# Reading a minibinder interface on a Pseudomonadota protein

The starting design is an 80-residue minibinder that lays a loop and its second and third helices against a surface made mostly of loops. Its target is a low-complexity protein from Pseudomonadota, possibly just one domain of it.

Target sequence: MLKYLVIFLISFELKAYDEIDLAKLNDTKICINCDLSNADLGGMNLKGANLQGSSLKGSILIGTDLSYSNLEGANLSSAFIRSTNFCNSIMPDGKKSIEGCSNMEILK

Starting binder: SEELKRLLLALVKVHPNSNLEDPQVQKDYIEAQKEMIPKMSAEQLKVKVKEVKRRFGEDIKKNGSPEAIELFKKIIELAQ

Predicted complex (target, then binder):
Amino acid sequence: MLKYLVIFLISFELKAYDEIDLAKLNDTKICINCDLSNADLGGMNLKGANLQGSSLKGSILIGTDLSYSNLEGANLSSAFIRSTNFCNSIMPDGKKSIEGCSNMEILK
Amino acid sequence: SEELKRLLLALVKVHPNSNLEDPQVQKDYIEAQKEMIPKMSAEQLKVKVKEVKRRFGEDIKKNGSPEAIELFKKIIELAQ
């Protein structure tokens, strides 16, 4: 019994992202505590998305608009974040980001 | 699984992400794929193929070069 449970858990941890969670994010921009690990989100418009507590470990966020999003408690470890817009996003540590803001947005 | 990795990398070079208009951002995207795909397990590759179909399948069919369409077909066949 325990041996099969351990094998199942190991397989689950090696799984990429949850396809249902990706569809939820795309449809509603709300995906709290989701598994989006290693997902290709490159070039997506996720402005205002709520990704609180979600795993984005190893995901591709290149060219992704995450402005005004909530990433509090999210996991961005090893994510590819070049050219990602985090302007006014709540970052994993709970602090607001100015990354990707225009000069006008920064002065507000 | 090594053949599937090779085909996926070839596809991303031949048919780049149409949502990325800036050439430098597109280059960074391709480099991220070149880093990510070789490290994928067989299970991760199956999920990756479904992702490519869902995100880019219609664009490849409608706007893809003959090479891109051929690569896409091979990827779908190999992943079954």

The binder's loop rests on target Gly42, Gly43 and Gly63. Helix 2 covers target Ile60, Ile62 and Phe80 and forms a salt bridge with Arg82. Helix 3 runs past target Ala16, Tyr17 and Glu19, and both helices make polar contacts with target Asp40.

All structures and binding effects here are computed rather than measured, and may be mistaken. Each mutant is built from and compared with the working design, the best one so far.

## Side chains along the helices

What does Val47Leu do in binder helix 3? It is expected to enhance affinity. Valine lies against target Ala16 and Tyr17, whereas the longer leucine spans Tyr17 and Glu19. Elsewhere, binder Lys39 gains packing and a backbone hydrogen bond with target Leu14, and binder Ser41 meets target Glu13. The extra reach may help seat this edge of the interface. Leu47 joins the working design.

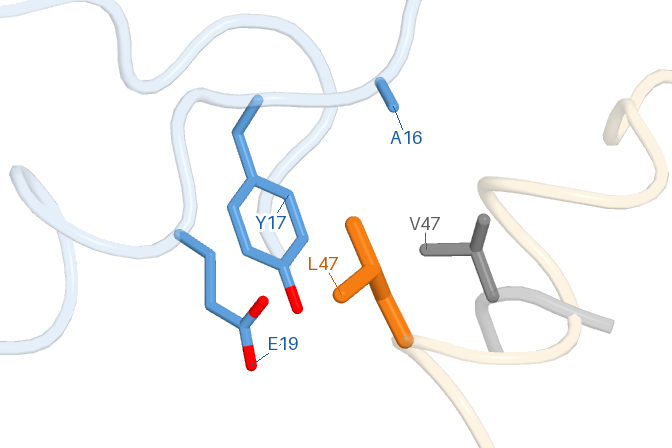
Val47Leu beside target Ala16, Tyr17 and Glu19, with the old side chain gray, the new one orange and target residues blue. Dashes in these pictures mark polar contacts in a single prediction; the text goes by what most predictions agree on, which may be fewer bonds.

How does Gln44Glu, one turn earlier, fare? It comes out far behind in the prediction. Glutamine touches target Leu14 and Ala16 and hydrogen-bonds to the backbone of Asn38. Glutamate keeps only Ala16, now bonding to its backbone, and the contacts of binder Lys39 and Ser41 disappear. Glutamine's amide can donate a hydrogen bond while a carboxylate cannot, which may be the deciding difference. Gln44 stays.

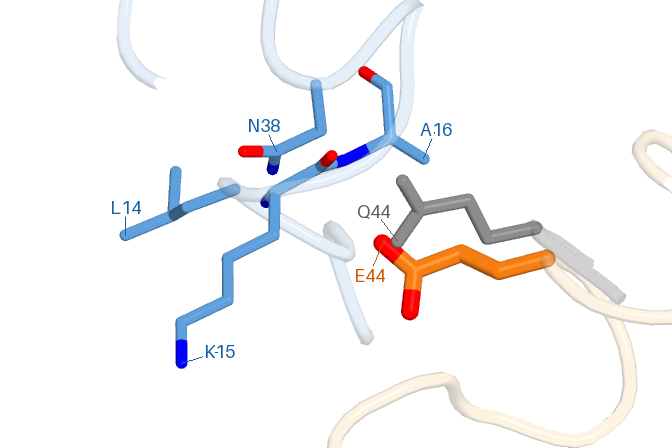
Gln44Glu with target Leu14, Lys15, Ala16 and Asn38.

What happens with Ala32Gln in binder helix 2? It is predicted to impair binding severely. Alanine sits against target Ile60 and Phe80, and glutamine additionally reaches Ile62. However, binder Asp28 loses target Ile62, binder Glu35 loses Phe80 and binder Met36 loses Asn38. The larger side chain probably props the helix away from the surface, and Ala32 is retained.

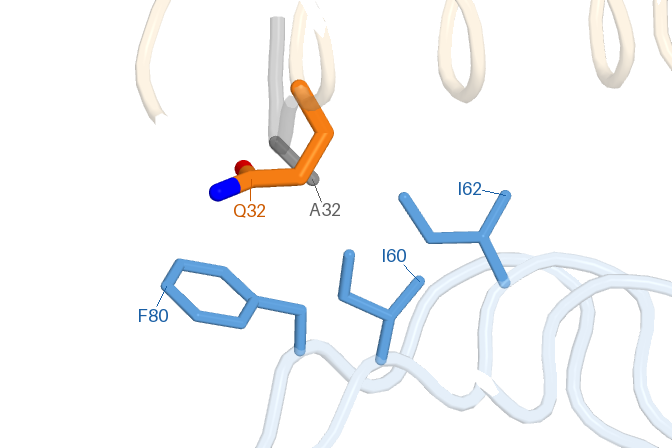
Ala32Gln with target Ile60, Ile62 and Phe80.

How does Arg55Lys in binder helix 3 compare? It is expected to reduce affinity sharply, despite keeping the charge. Arginine forms a salt bridge with target Asp40, hydrogen-bonds to the backbone of Asp40 and Gly42, and lies against Met44. Lysine holds none of these, and binder Glu51 leaves target Leu22 and sits near the like-charged Asp40. Arginine's broad guanidinium group, able to donate several hydrogen bonds, seems to matter more than charge alone, and it stays.

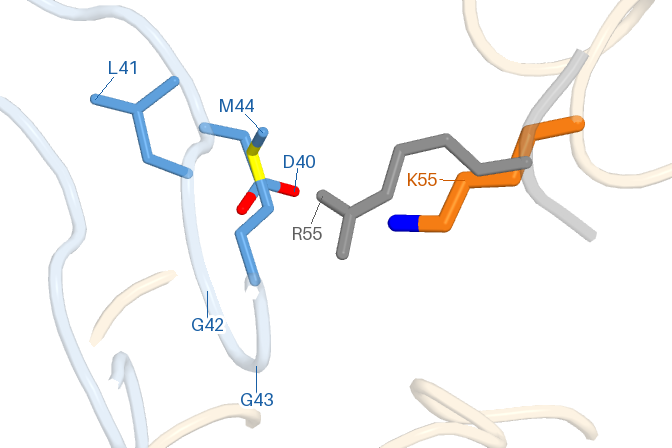
Arg55Lys with target Asp40, Leu41, Gly42, Gly43 and Met44.

## The loop and helices together

What follows from Asn19Gly in the binder's loop, with Leu47Ala and Val52Met in helix 3? The prediction puts this mutant far behind, and it is dropped. Glycine gives up asparagine's contact with target Gly43. Alanine loses leucine's packing on target Tyr17 and Glu19, making only a backbone hydrogen bond to Tyr17, and binder Lys39 and Ser41 disengage. Neither residue at position 52 touches the target steadily. Lost packing is a plausible cause, though no single mutation can be blamed.

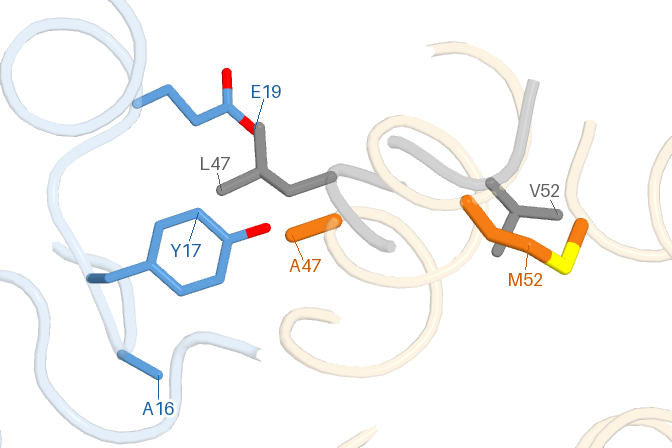
Leu47Ala and Val52Met, with target Ala16, Tyr17 and Glu19.

How do Leu20His, Lys39Val and Arg54Asn fare, spread across the binder's loop and both helices? Together they are predicted to impair binding greatly, so none is kept. Leucine covers target Gly43 and Gly63, while histidine only grazes Gly63. Valine preserves lysine's contacts with target Leu14, and asparagine loses arginine's faint touch on target Asn26. Binder Val25, Ser41 and Glu51 also lose packing. The looser loop may contribute, but the effects cannot be separated.

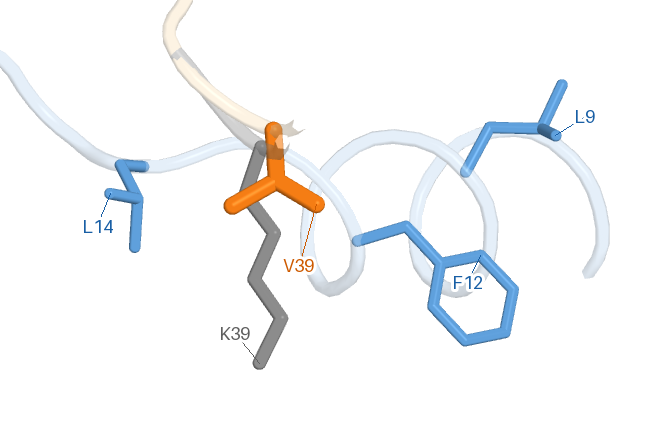
Lys39Val with target Leu9, Phe12 and Leu14.

What about Leu20Ile in the loop, Asp28Glu in helix 2 and Arg55Ile in helix 3? A large drop in affinity is expected. Ile20 keeps target Gly43 but loses Gly63. The longer Glu28 stays on target Ile62 but trades the Arg82 salt bridge for a hydrogen bond to Ser83. Ile55, with no polar group, loses all of arginine's contacts. Any of these losses could count, and the working design stands.

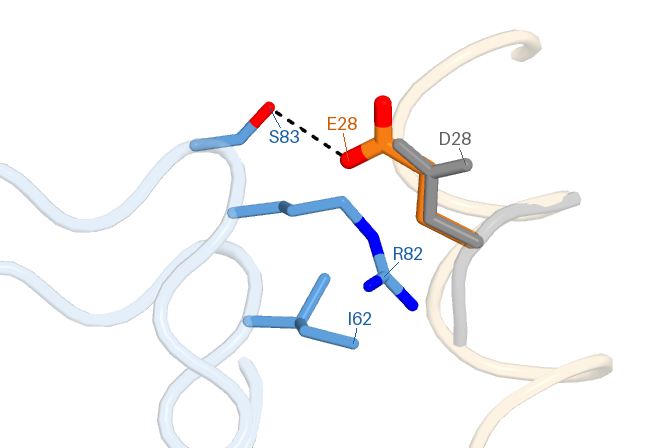
Asp28Glu with target Ile62, Arg82 and Ser83.

What comes of combining Met36Phe in binder helix 2 with Gln44Glu and Arg55Lys? The mutant falls far behind in the prediction and is set aside. No reliable binding arrangement emerges, so new contacts cannot be read. Methionine's flexible chain normally fits among target Leu14, Asn38, Ile60 and Phe80. A rigid ring might not, but the other two mutations are each unfavorable alone, leaving phenylalanine's effect unknown.

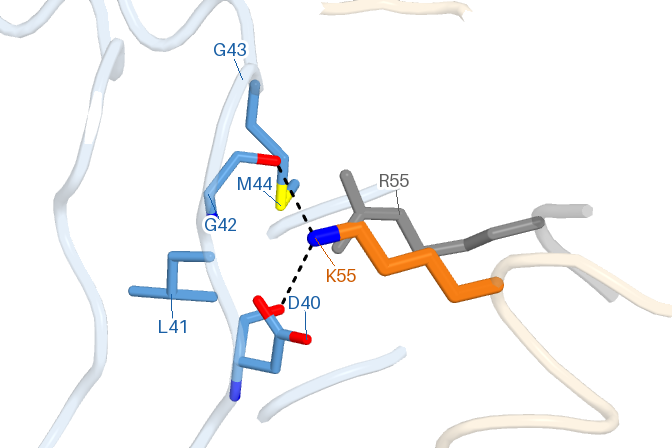
Arg55Lys with target residues Asp40 through Met44.

## The rim of the interface

How does Arg54Glu in binder helix 3 fare by itself? It is predicted to impair binding. Arginine only brushes target Asn26, and glutamate makes no lasting contact. Binder Glu51 also slips off target Leu22 and lies near Asp40. So faint a direct contact hardly explains the result; reversing the charge near an acidic surface may disturb the helix. Arg54 remains.

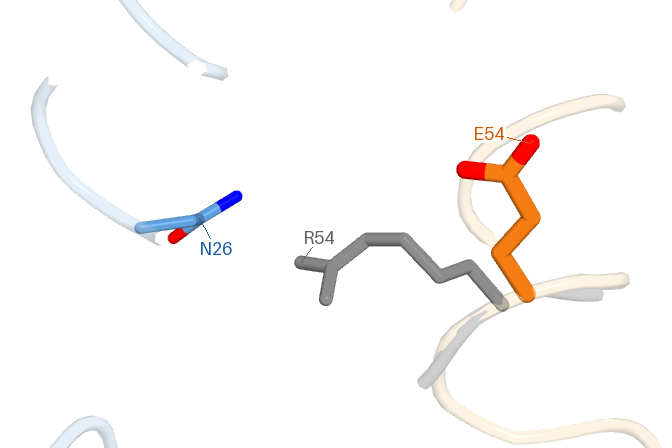
Arg54Glu with target Asn26.

And if Ala42Lys and Leu47Ala accompany Arg54Glu in the same helix? Affinity is expected to fall steeply, and the modelled placement of the binder is too uncertain to interpret. In the working design, Ala42 has no regular target contact, while Leu47 covers target Tyr17 and Glu19. Removing that packing could add to the cost of Arg54Glu, but the lysine's role is unresolved. None of these mutations carries forward.

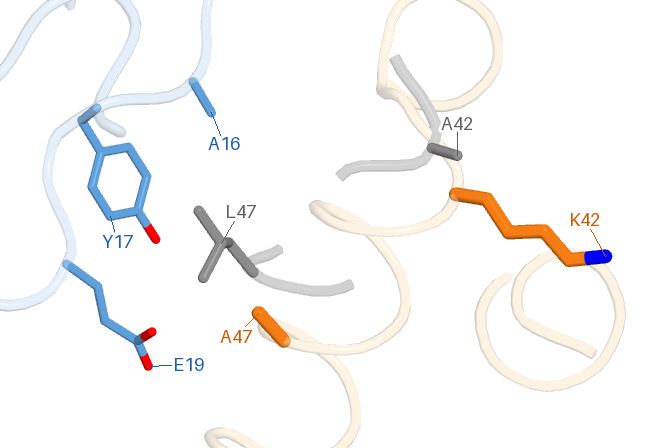
Leu47Ala and Ala42Lys with target Ala16, Tyr17 and Glu19, the mutant laid onto the earlier design's pose.

What do Asp28Gly in binder helix 2 and Glu43Asp and Lys48Met in helix 3 do together? They come out far behind in the prediction, again without a trustworthy model of the complex. The mutations remove the charges that pair Asp28 with target Arg82 and Lys48 with target Asp40, and shorten the side chain resting on target Ala16. Glycine also tends to destabilize helices. Which matters most is unclear, and the working design is unchanged.

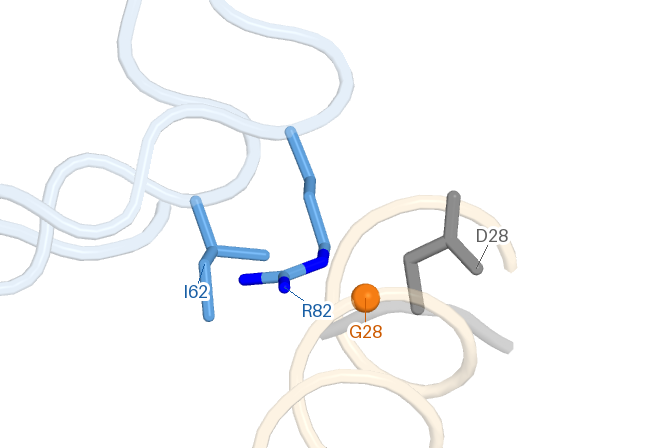
Asp28Gly with target Ile62 and Arg82.

## Around target Ile60 and the glycine patch

How does Ala32Met in binder helix 2 compare? It is expected to reduce affinity greatly. Like glutamine, methionine adds target Ile62 to alanine's contacts with Ile60 and Phe80, and binder Asp28, Glu35 and Met36 lose the same packing as before. A polar and a nonpolar replacement give the same pattern, suggesting that size is the problem. Alanine stays.

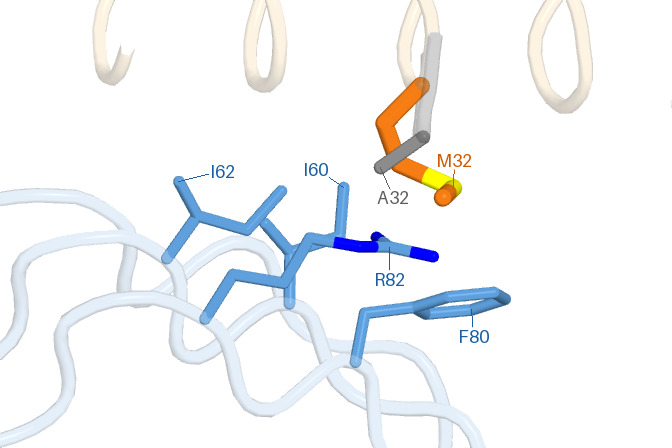
Ala32Met with target Ile60, Ile62, Phe80 and Arg82.

What is the effect of Leu20Asn in the binder's loop? The prediction is for much weaker binding. Leucine lies across target Gly43 and Gly63, while asparagine finds no stable contact. Glycines leave the backbone exposed, and leucine's nonpolar tip seems suited to covering it. Histidine and isoleucine also cover less of this patch in their combined mutants. Leu20 is kept.

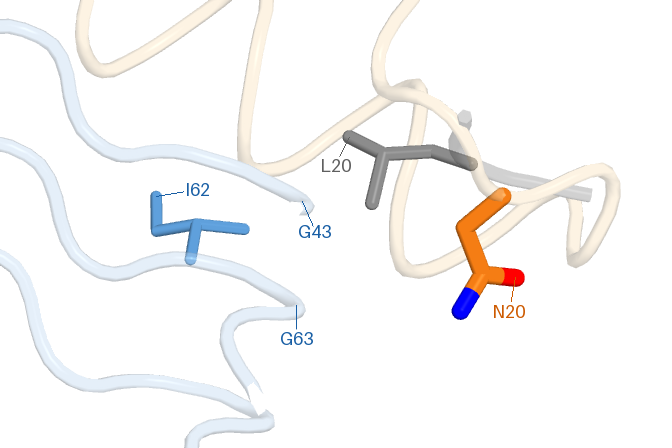
Leu20Asn with target Gly43, Ile62 and Gly63.

How do Tyr29His and Lys39Arg in binder helix 2 fare with Lys48Glu in helix 3? This combination is predicted to improve binding. Histidine keeps tyrosine's hydrogen bond and packing with target Asp40 but loses Ile60, and Arg39 preserves the contacts with target Leu14. Glu48 replaces a salt bridge to Asp40 with a nearby like charge, and binder Arg55 loses its salt bridge too. Meanwhile, binder Arg54 gains packing and a hydrogen bond with target Asn26. The contacts do not readily explain the gain, and no one mutation can take credit. All three enter the working design.

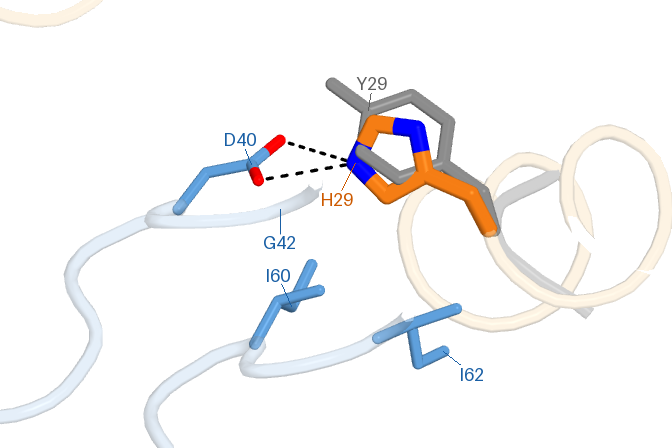
Tyr29His with target Asp40, Gly42, Ile60 and Ile62.

## The flanks of the helices

What does Glu43Tyr do in binder helix 3? Predicted binding is essentially unchanged. Both side chains rest on target Ala16. Binder Gln33 gains contact with target Ile60, binder Met36 with Leu14, and binder Arg39 with the backbone of Phe12, without a net benefit. The position appears tolerant, and the working design keeps Glu43.

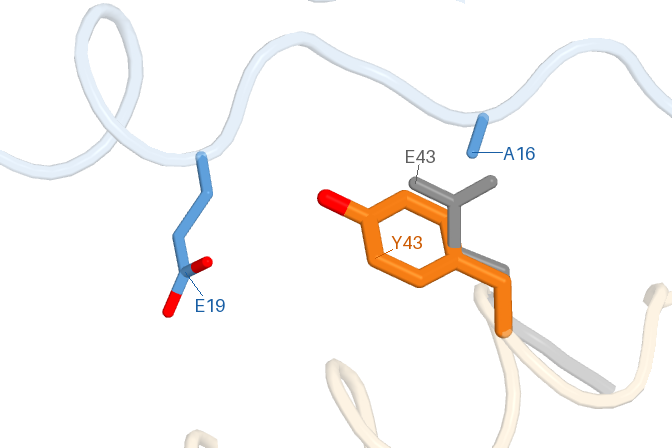
Glu43Tyr with target Ala16 and Glu19.

How does Val25Lys in binder helix 2 turn out? It lands far behind in the prediction. Valine touches target Ser83, and lysine reaches Gly63 as well. Despite some added packing elsewhere, binder Met36 loses target Ser59, and binder Arg39 loses both its packing and its backbone bond with target Leu14. The long, charged side chain may tilt the helix and loosen its far end. Val25 stays.

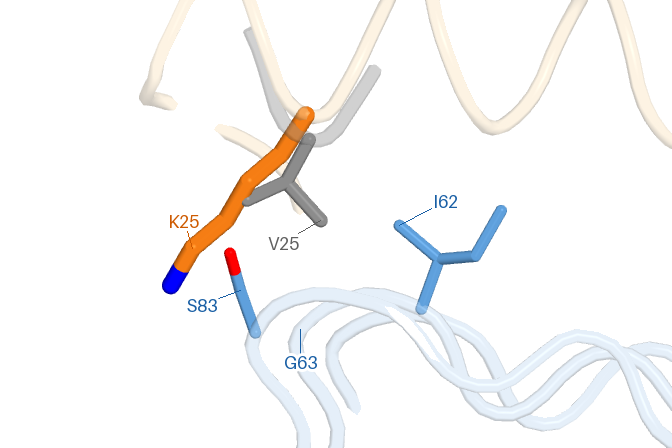
Val25Lys with target Ile62, Gly63 and Ser83, the old binder laid onto the new pose.

## What this target wants from a binder

The best design overall carries Tyr29His, Lys39Arg, Val47Leu and Lys48Glu. It comes out far ahead of the start in the prediction, with a confidently modelled interface.

Final binder: SEELKRLLLALVKVHPNSNLEDPQVQKDHIEAQKEMIPRMSAEQLKLEVKEVKRRFGEDIKKNGSPEAIELFKKIIELAQ

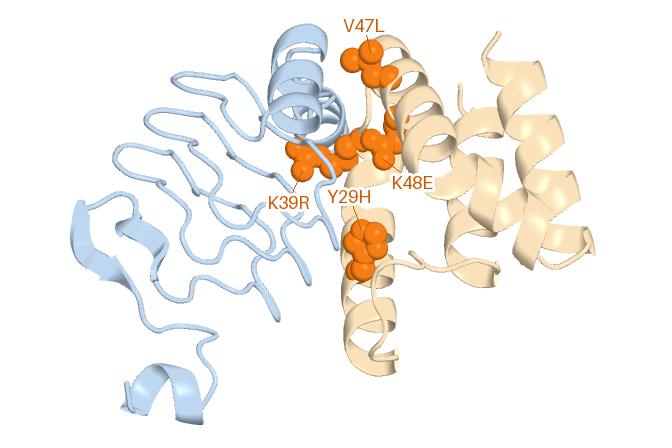
The final complex, with the target pale blue, the binder pale orange and side chains that differ from the start as orange spheres.

The predictions favor closely fitted nonpolar side chains: binder Leu20 over target Gly43 and Gly63, compact Val25 beside Ser83, small Ala32 against Ile60 and Phe80, and Leu47 along Tyr17 and Glu19.

Among polar positions, they favor binder Gln44 for its bond to the backbone of target Asn38, Arg55 for the backbone of Asp40 and Gly42, and arginine over glutamate at position 54, near target Asn26. Binder Asp28 and Met36 also carry the interface, beside target Arg82 and Ile60 respectively, but neither is tested alone. His29, Arg39 and Glu48 are supported only as a set, which suggests that salt bridges to target Asp40 are dispensable. Binder position 43 accepts either glutamate or tyrosine.

The predictions argue against bulk at binder position 32, lysine at 25 or 55, asparagine at 20, and an acid at 44 or 54. An added contact is a poor bargain here when it appears to unseat the rest of the helix.